Design review of a minibinder against a bL12 C-terminal domain-containing protein

The target was the large ribosomal subunit protein bL12 C-terminal domain-containing protein from Streptomycetaceae, possibly a single domain of it.

Target sequence: MPEQFLLICDEIPQDIVLLDVGPRPLEVAKALRALVGVGLWRAKQIVTQMPPVRLAEGVGDDVTATWVGPLCDAGAVIELRTRWRYRPGQGPLPVG

Starting binder sequence: SNRLFNMRAGDRGYGFRADVEKDKNGYIVFFEVWEVKDGKAFPIRIVIKKYKEPPTKEEVAKELVKKVKLVLPDVDISEEDVEIVVRQ

Computed backbone of the complex, before any changes:
């Protein structure tokens, strides 16, 4: 039987991590240039680096919603890693 | 804000769920690992992958197990431990 659970916080800081560039690394590099604002050289470095590659640290829902779609459309596999400490009776807190 | 979820949790304090959503250009799948403690569930890892063609529930379940083993290598997990949700 399913158990009911309570999600404590709506806006949880997350890291955006590139787990796999996928079959189209140039498309991923183009997306990174558009989203992050890095130059082509830096974008190529990121897509050739051995995963996992942290693309953003402790960002909010606005950033994750903006970045995940285009990166996944380009073929990338993305991980969102939640950064908080659980405390009974409180919502998740950002890692300081 | 707080929300209630129905989530199956094993004895190990983790919930494993994949949500399959139709997207403009294919299907997007969220492979989710949740920590369950004291009647509460918290997402700790969400892996997101886009599929051009609709994946079967079996394919999604196998992939979720694979992702969980990558993220939590010490957890013995099988396809019976996962929940697959298909959204229209």
């Amino acid at each position: 039987m399913p158990e009911q659970f309570l999600l404590i916080c709506d806006e949880i800081p997350q890291d955006i991590v590139l787990l796999d560039v996928g079959p189209r690394p140039l498309e991923v590099a183009k997306a990174l240039r558009a989203l992050v604002g890095v130059g082509l050289w830096r974008a190529k470095q990121i897509v050739t680096q051995m995963p996992p590659v942290r693309l953003a640290e402790g960002v909010g829902d606005d950033v994750t919603a903006t970045w995940v779609g285009p990166l996944c459309d380009a073929g990338a596999v993305i991980e969102l890693r939640t950064r908080w400490r659980y405390r009974p009776g409180q919502g998740p807190l950002p890692v300081g | 804000s707080n929300r209630l979820f129905n989530m199956r949790a094993g004895d190990r304090g983790y919930g494993f769920r994949a949500d399959v959503e139709k997207d403009k250009n294919g299907y997007i799948v969220f492979f989710e690992v949740w920590e369950v403690k004291d009647g509460k569930a918290f997402p700790i890892r969400i892996v997101i992958k886009k599929y051009k063609e609709p994946p079967t529930k079996e394919e999604v379940a196998k992939e979720l197990v694979k992702k969980v083993k990558l993220v939590l290598p010490d957890v013995d997990i099988s396809e019976e431990d996962v929940e697959i949700v298909v959204r229209q």

Every structure and every effect on binding described here came from computation, and none was measured in an experiment.

The first variant made the binder substitutions G39→A, F42→L and V71→T. Loop residue G39 had grazed target Q4, F5 and L6, F42 on strand 4 had rested against target I8, W84 and P92, and V71 on helix 1 had brushed target E79. Predicted affinity was far lower, and the starting design remained the parent sequence. The complex could not be modelled reliably. Restricting a flexible glycine or making a helix position more polar could each have disturbed the binder.

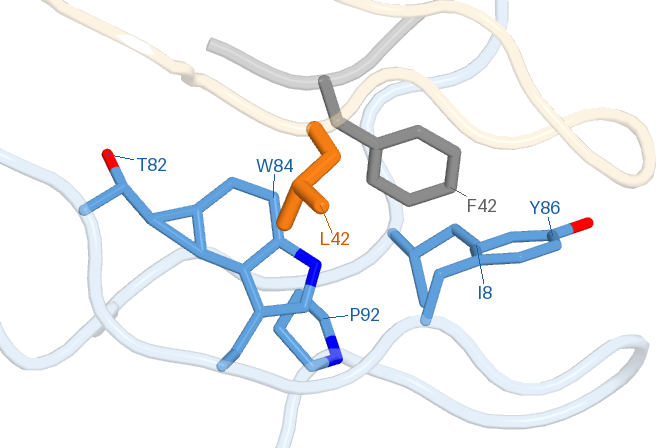
F42→L overlaid on the parent's pose near target I8, W84 and P92, with the old side chain gray, the new one orange and target residues blue. Only one of the repeated predictions is pictured each time, with dashes for its possible hydrogen bonds; the text counts only contacts that most of the models share.

The next variant changed helix 1 with V60→A, L70→F and V71→I. Of the old residues, only V71 had reached the target, lightly touching its E79. Predicted affinity rose sharply, and all three substitutions entered the parent sequence. A60 and F70 made no lasting target contact and I71 still only skimmed target E79, although binder E35 now lay against target Y86. These contacts did little to explain the gain, which may have come from how the helix sat against the binder's own sheet.

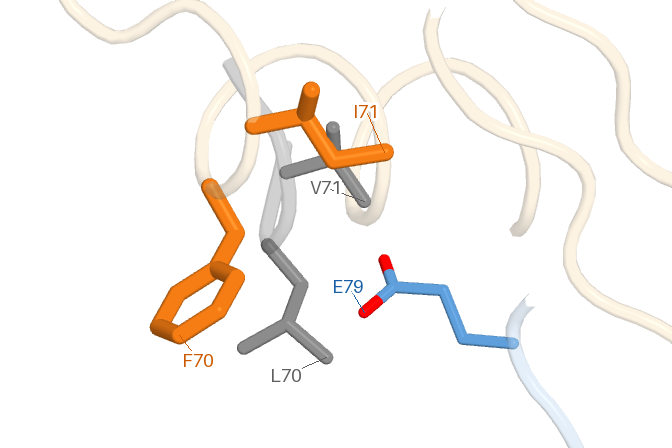
V71→I and L70→F, shown with target E79.

L4→H and R8→L were then tried together. Binder L4, on strand 1, had leaned on target Q4 and L6, while loop residue R8 had just reached target P2. The pair was computed to be strongly unfavorable and was dropped. H4 only grazed target F5, L8 had no stable partner, and binder A9 lost its contact with target F5. A polar histidine was probably a poor replacement for leucine beside target L6, though its effect was not isolated.

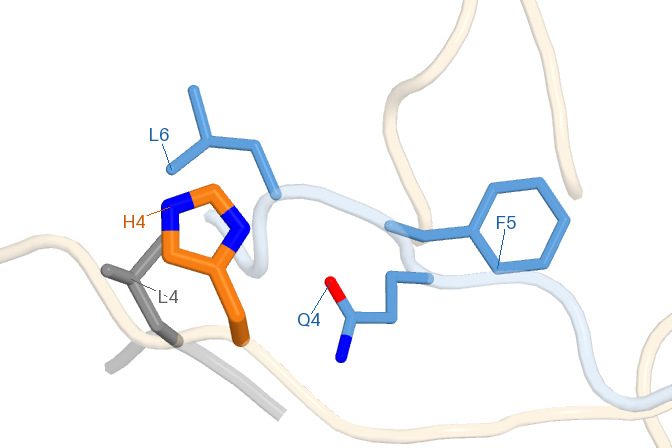
L4→H beside target Q4, F5 and L6.

Another variant combined V36→I, A41→V and K49→E. Binder V36, on strand 3, and A41, on strand 4, had both contacted target F5, with A41 also forming backbone hydrogen bonds to target L6 and I8. Binder K49 had lain against target V77. This variant badly underperformed the parent sequence in silico, and no dependable binding geometry emerged. Two larger side chains may have crowded target F5, and the charge reversal may have been unwelcome on a target face carrying the acidic D73 and E79.

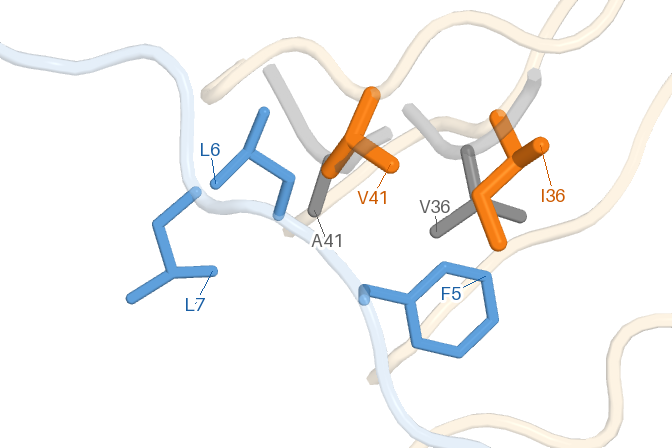
A41→V and V36→I superimposed on the parent's pose, with target F5, L6 and L7.

N6→T and I44→R altered strands 1 and 4. Binder N6 had made glancing contact with target E3 and Q4, and I44 had paired its backbone with target T82. Predicted affinity fell steeply, so neither was kept. The model could not place the binder with confidence. Arginine can form the same backbone bonds as isoleucine, so any harm at position 44 more likely came from its charge or its weaker preference for a strand.

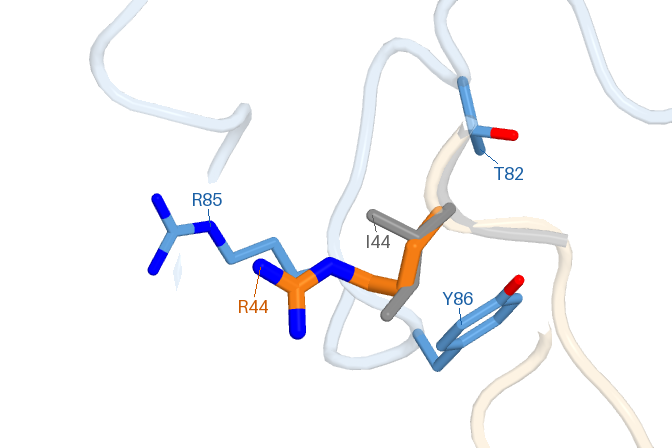
I44→R overlaid on the parent's pose near target T82, R85 and Y86.

R3→S, V36→L and K50→F followed. Binder R3 had shared a backbone hydrogen bond with target L7, and V36 had contacted target F5. Binder K50, at the end of strand 4, had lain along target C72 and D73 and formed a salt bridge with the latter. The combination was expected to hurt binding severely and was set aside. Its docking was uncertain, but phenylalanine could not have preserved the salt bridge, making that one plausible cost.

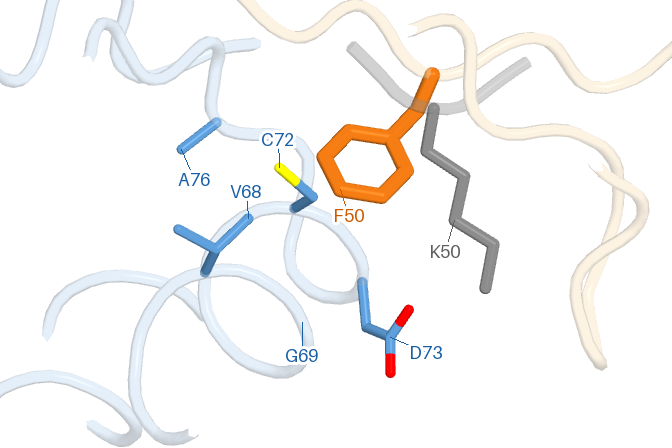
K50→F superimposed on the parent's pose, with target V68, C72 and D73.

The next substitutions were F42→A and K67→W. In the parent sequence, F42 had touched target I8 and Y86, whereas K67 on helix 1 had no persistent target contact. Predicted affinity was higher, and both were carried forward. A42 sat against target W84, and W67 covered target L19 and V77. Binder I71 also settled against target L19 and E79, while contacts from binder P43, R45 and I48 to target I12, E79 and I78, respectively, were lost. The tryptophan probably helped by burying a nonpolar patch that lysine had left unused, although the alanine could have contributed too.

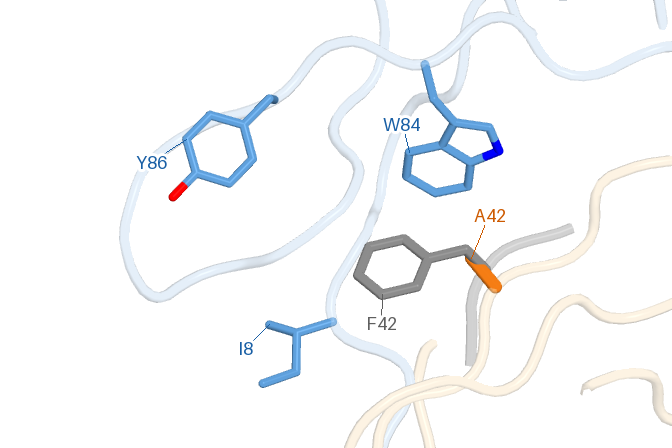
F42→A with target I8, W84 and Y86.

G39→P, I44→E and K50→S were applied to this updated parent sequence. Binder G39 had brushed target F5, I44 had hydrogen-bonded through its backbone to target T82, and K50 had contacted target C72 and paired with D73. Predicted affinity was much lower, and the variant was discarded. No trustworthy complex was obtained. Proline may have distorted the loop, glutamate is a weaker strand former than isoleucine, and serine lacked the length and charge to stand in for lysine.

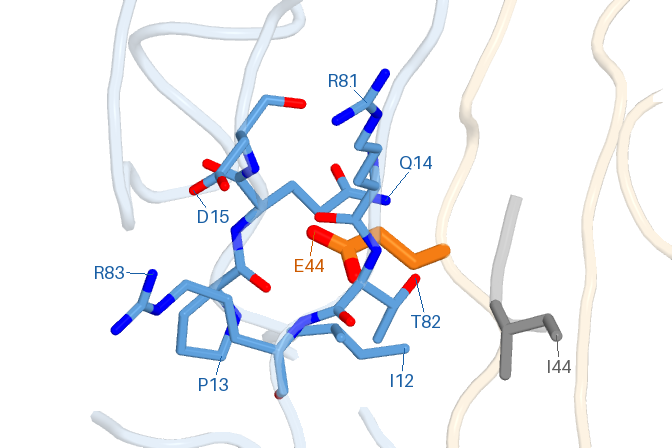
I44→E overlaid on the parent's pose near target Q14, D15, R81 and T82.

A further variant carried L4→M, R45→W and I48→W. Binder L4 had contacted target Q4 and L6. On strand 4, R45 had formed a salt bridge with target E79 while lying against the like-charged target R81. Binder I48 had nestled among target V68, C72 and L80, with its backbone bonded to target I78. The changes were computed to be highly unfavorable and were not retained. With no reliable structure to inspect, likely causes included the missing charge at 45 and a tryptophan too large for the hollow at 48.

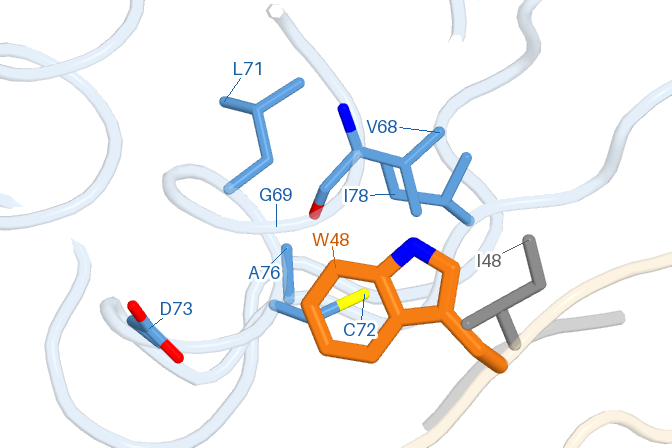
I48→W superimposed on the parent's pose, with target V68, C72 and I78.

F31→Y and V47→I came next. Binder F31, on strand 3, had no regular contact with the target, while V47 on strand 4 had rested on target L19 and E79. Predicted affinity was essentially unchanged, and the parent sequence stood. Y31 stayed out of the interface and I47 kept the same partners as valine. Position 47 apparently had room for a slightly larger branched, nonpolar side chain, with no evident benefit.

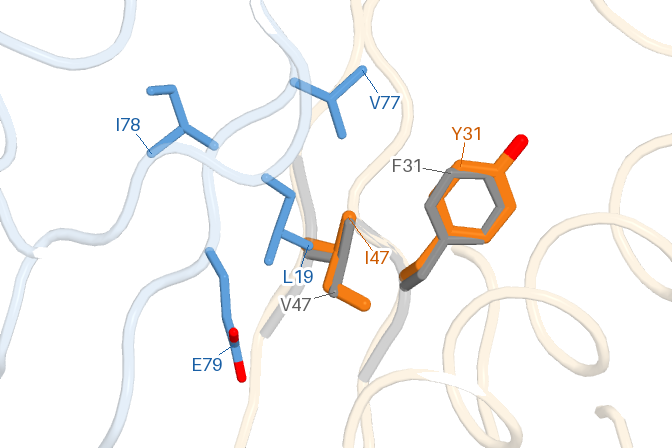
V47→I and F31→Y, shown with target L19, V77 and E79.

Three binder loop positions changed in N2→I, R8→Y and G39→W. Their old contacts had all been light: N2 with target L7 through D10, R8 with target M1 and P2, and G39 with target F5. The variant underperformed in silico and was not adopted. The binder shifted, and none of the new side chains held a target contact. Backbone bonds from binder F5 to target F5 and from binder M7 to target E3 disappeared, as did the contact of binder W34 with target L7. The bulkier, more hydrophobic loops seemed to have unsettled the pairing of strand 1 with the target's N-terminal segment.

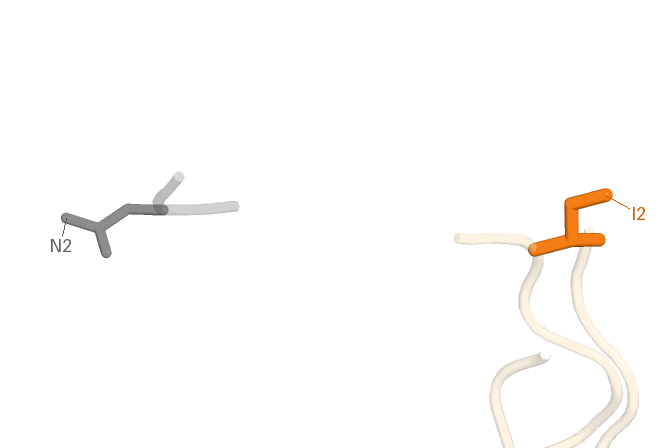
N2→I with the old binder overlaid on the new pose, where no target residue is near enough to draw.

A42→Y and F70→L revisited earlier sites. Binder A42 had touched target W84, and F70 had by now come to lie against target L19. The pair was computed to be roughly neutral, leaving the parent sequence as it was. Y42 reached target W84 and P92, and binder P43 gained a contact with target W84, but L70 no longer engaged target L19 and binder A41 lost target F5. The gains and losses may have cancelled, or neither site may have mattered much.

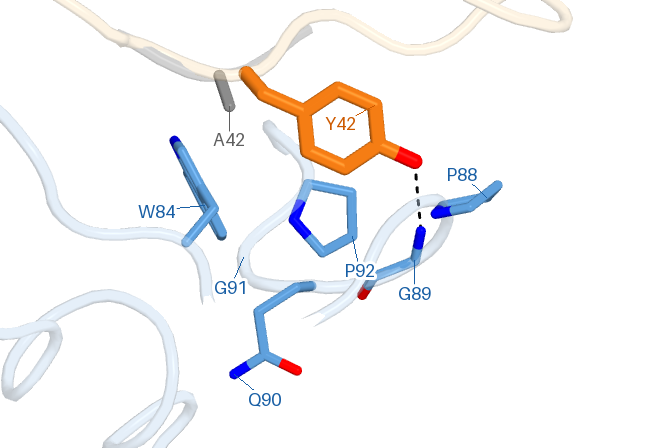
A42→Y beside target W84, Q90 and P92.

F5→Y, I46→E and K50→I were tested as a group. Binder F5 and I46 had made backbone hydrogen bonds with target F5 and L80, respectively, and K50 had contacted target C72 and D73. Predicted affinity dropped heavily, and the group was rejected. The binder's position was left unresolved. The salt bridge to target D73 had again been removed, and a charge at 46 probably suited neither the strand nor the neighboring target L80.

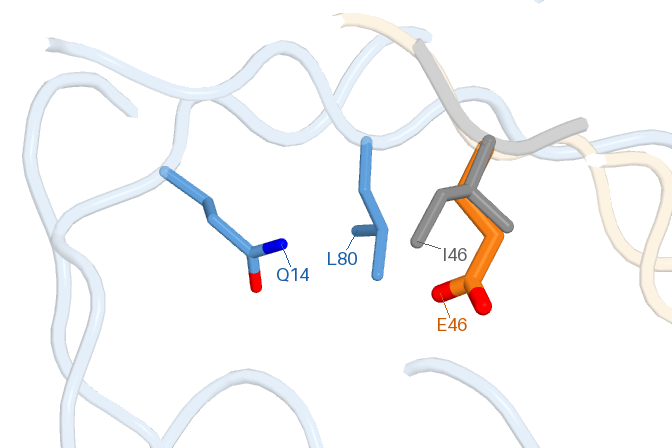
I46→E overlaid on the parent's pose, with target Q14 and L80.

Another variant paired R3→V with V36→I. Binder R3 had skimmed target F5, L6 and L7, and V36 had pressed against target F5. These substitutions were expected to hurt binding and were left out. In a shifted pose, neither new residue kept a target contact. Binder R45 gained nonpolar contact with target E79, but binder F5 and M7 lost their backbone bonds and W34 left target L7. Every enlargement of V36 had accompanied a loss, suggesting limited space beside target F5, though none was tested alone.

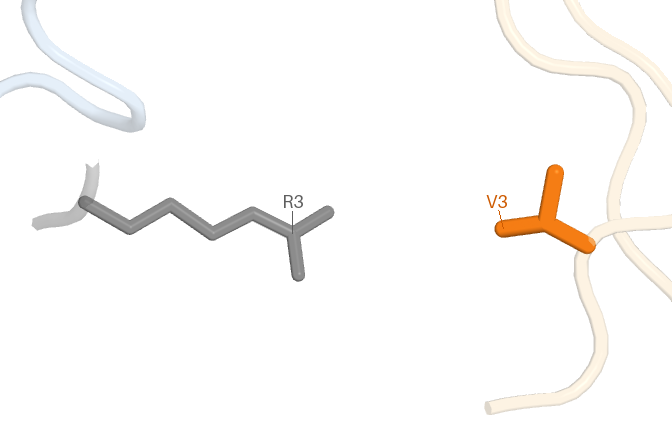
R3→V with the old binder superimposed on the new pose and no target residue close enough to show.

D11→F, I46→E and V47→E changed a loop and the middle of strand 4. Binder D11 had no consistent target partner, I46 had paired its backbone with target L80, and V47 had contacted target L19 and E79. The variant fell far below the parent sequence in predicted affinity. No credible arrangement of the chains was found. Adjacent glutamates may have weakened the strand, and E47 would have faced a leucine and another negative charge.

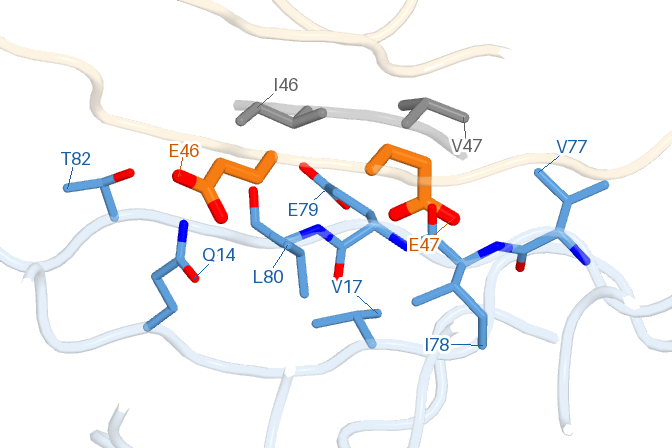
I46→E and V47→E overlaid on the parent's pose near target V77, E79 and L80.

R45→F and W67→R were also combined. Binder R45 had bridged to target E79 and lain against target R81, while W67 had covered target L19 and V77. Predicted affinity was far lower, so the parent sequence was retained. The modelled complex was too uncertain to read. The variant gave up both a salt bridge and an aromatic cover for the nonpolar patch, and either loss could have been responsible.

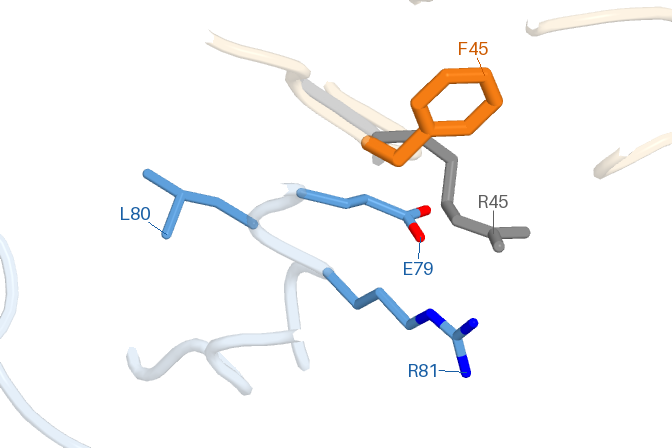
R45→F superimposed on the parent's pose, with target E79, L80 and R81.

The best design overall carried F42→A, V60→A, K67→W, L70→F and V71→I. Its interface was modelled with confidence, and its predicted affinity was far higher than that of the starting design.

Final binder sequence: SNRLFNMRAGDRGYGFRADVEKDKNGYIVFFEVWEVKDGKAAPIRIVIKKYKEPPTKEEAAKELVKWVKFILPDVDISEEDVEIVVRQ

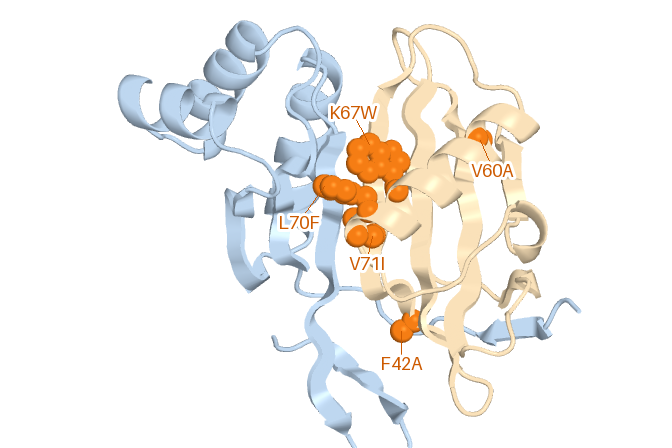
The whole final complex, with the target pale blue, the binder pale orange and side chains that differ from the start as orange spheres.

The predictions favored a binder that paired with two target strands, though the grouped substitutions left each individual preference an inference. Binder F5 and M7 bonded to the backbone of target F5 and E3, while binder I44, I46 and I48 bonded to target T82, L80 and I78. Branched nonpolar side chains suited binder positions 44, 46, 47 and 48, with valine or isoleucine acceptable at 47. Positive charges at 45 and 50 complemented target E79 and D73. On helix 1, large nonpolar residues, notably W67 alongside F70 and I71, were favored over the patch around target L19 and V77. Leucine at binder position 4 and compact residues at 36 and 41 fitted the target's N-terminal segment, while position 42 accommodated either alanine or an aromatic ring.

The predictions argued against replacing the branched residues of binder strand 4 with charged ones, removing either salt bridge, enlarging V36 or I48, or exchanging G39. They also disfavored loop changes near the binder's N-terminus, where even lightly touching residues appeared to help hold the strand pairing in place.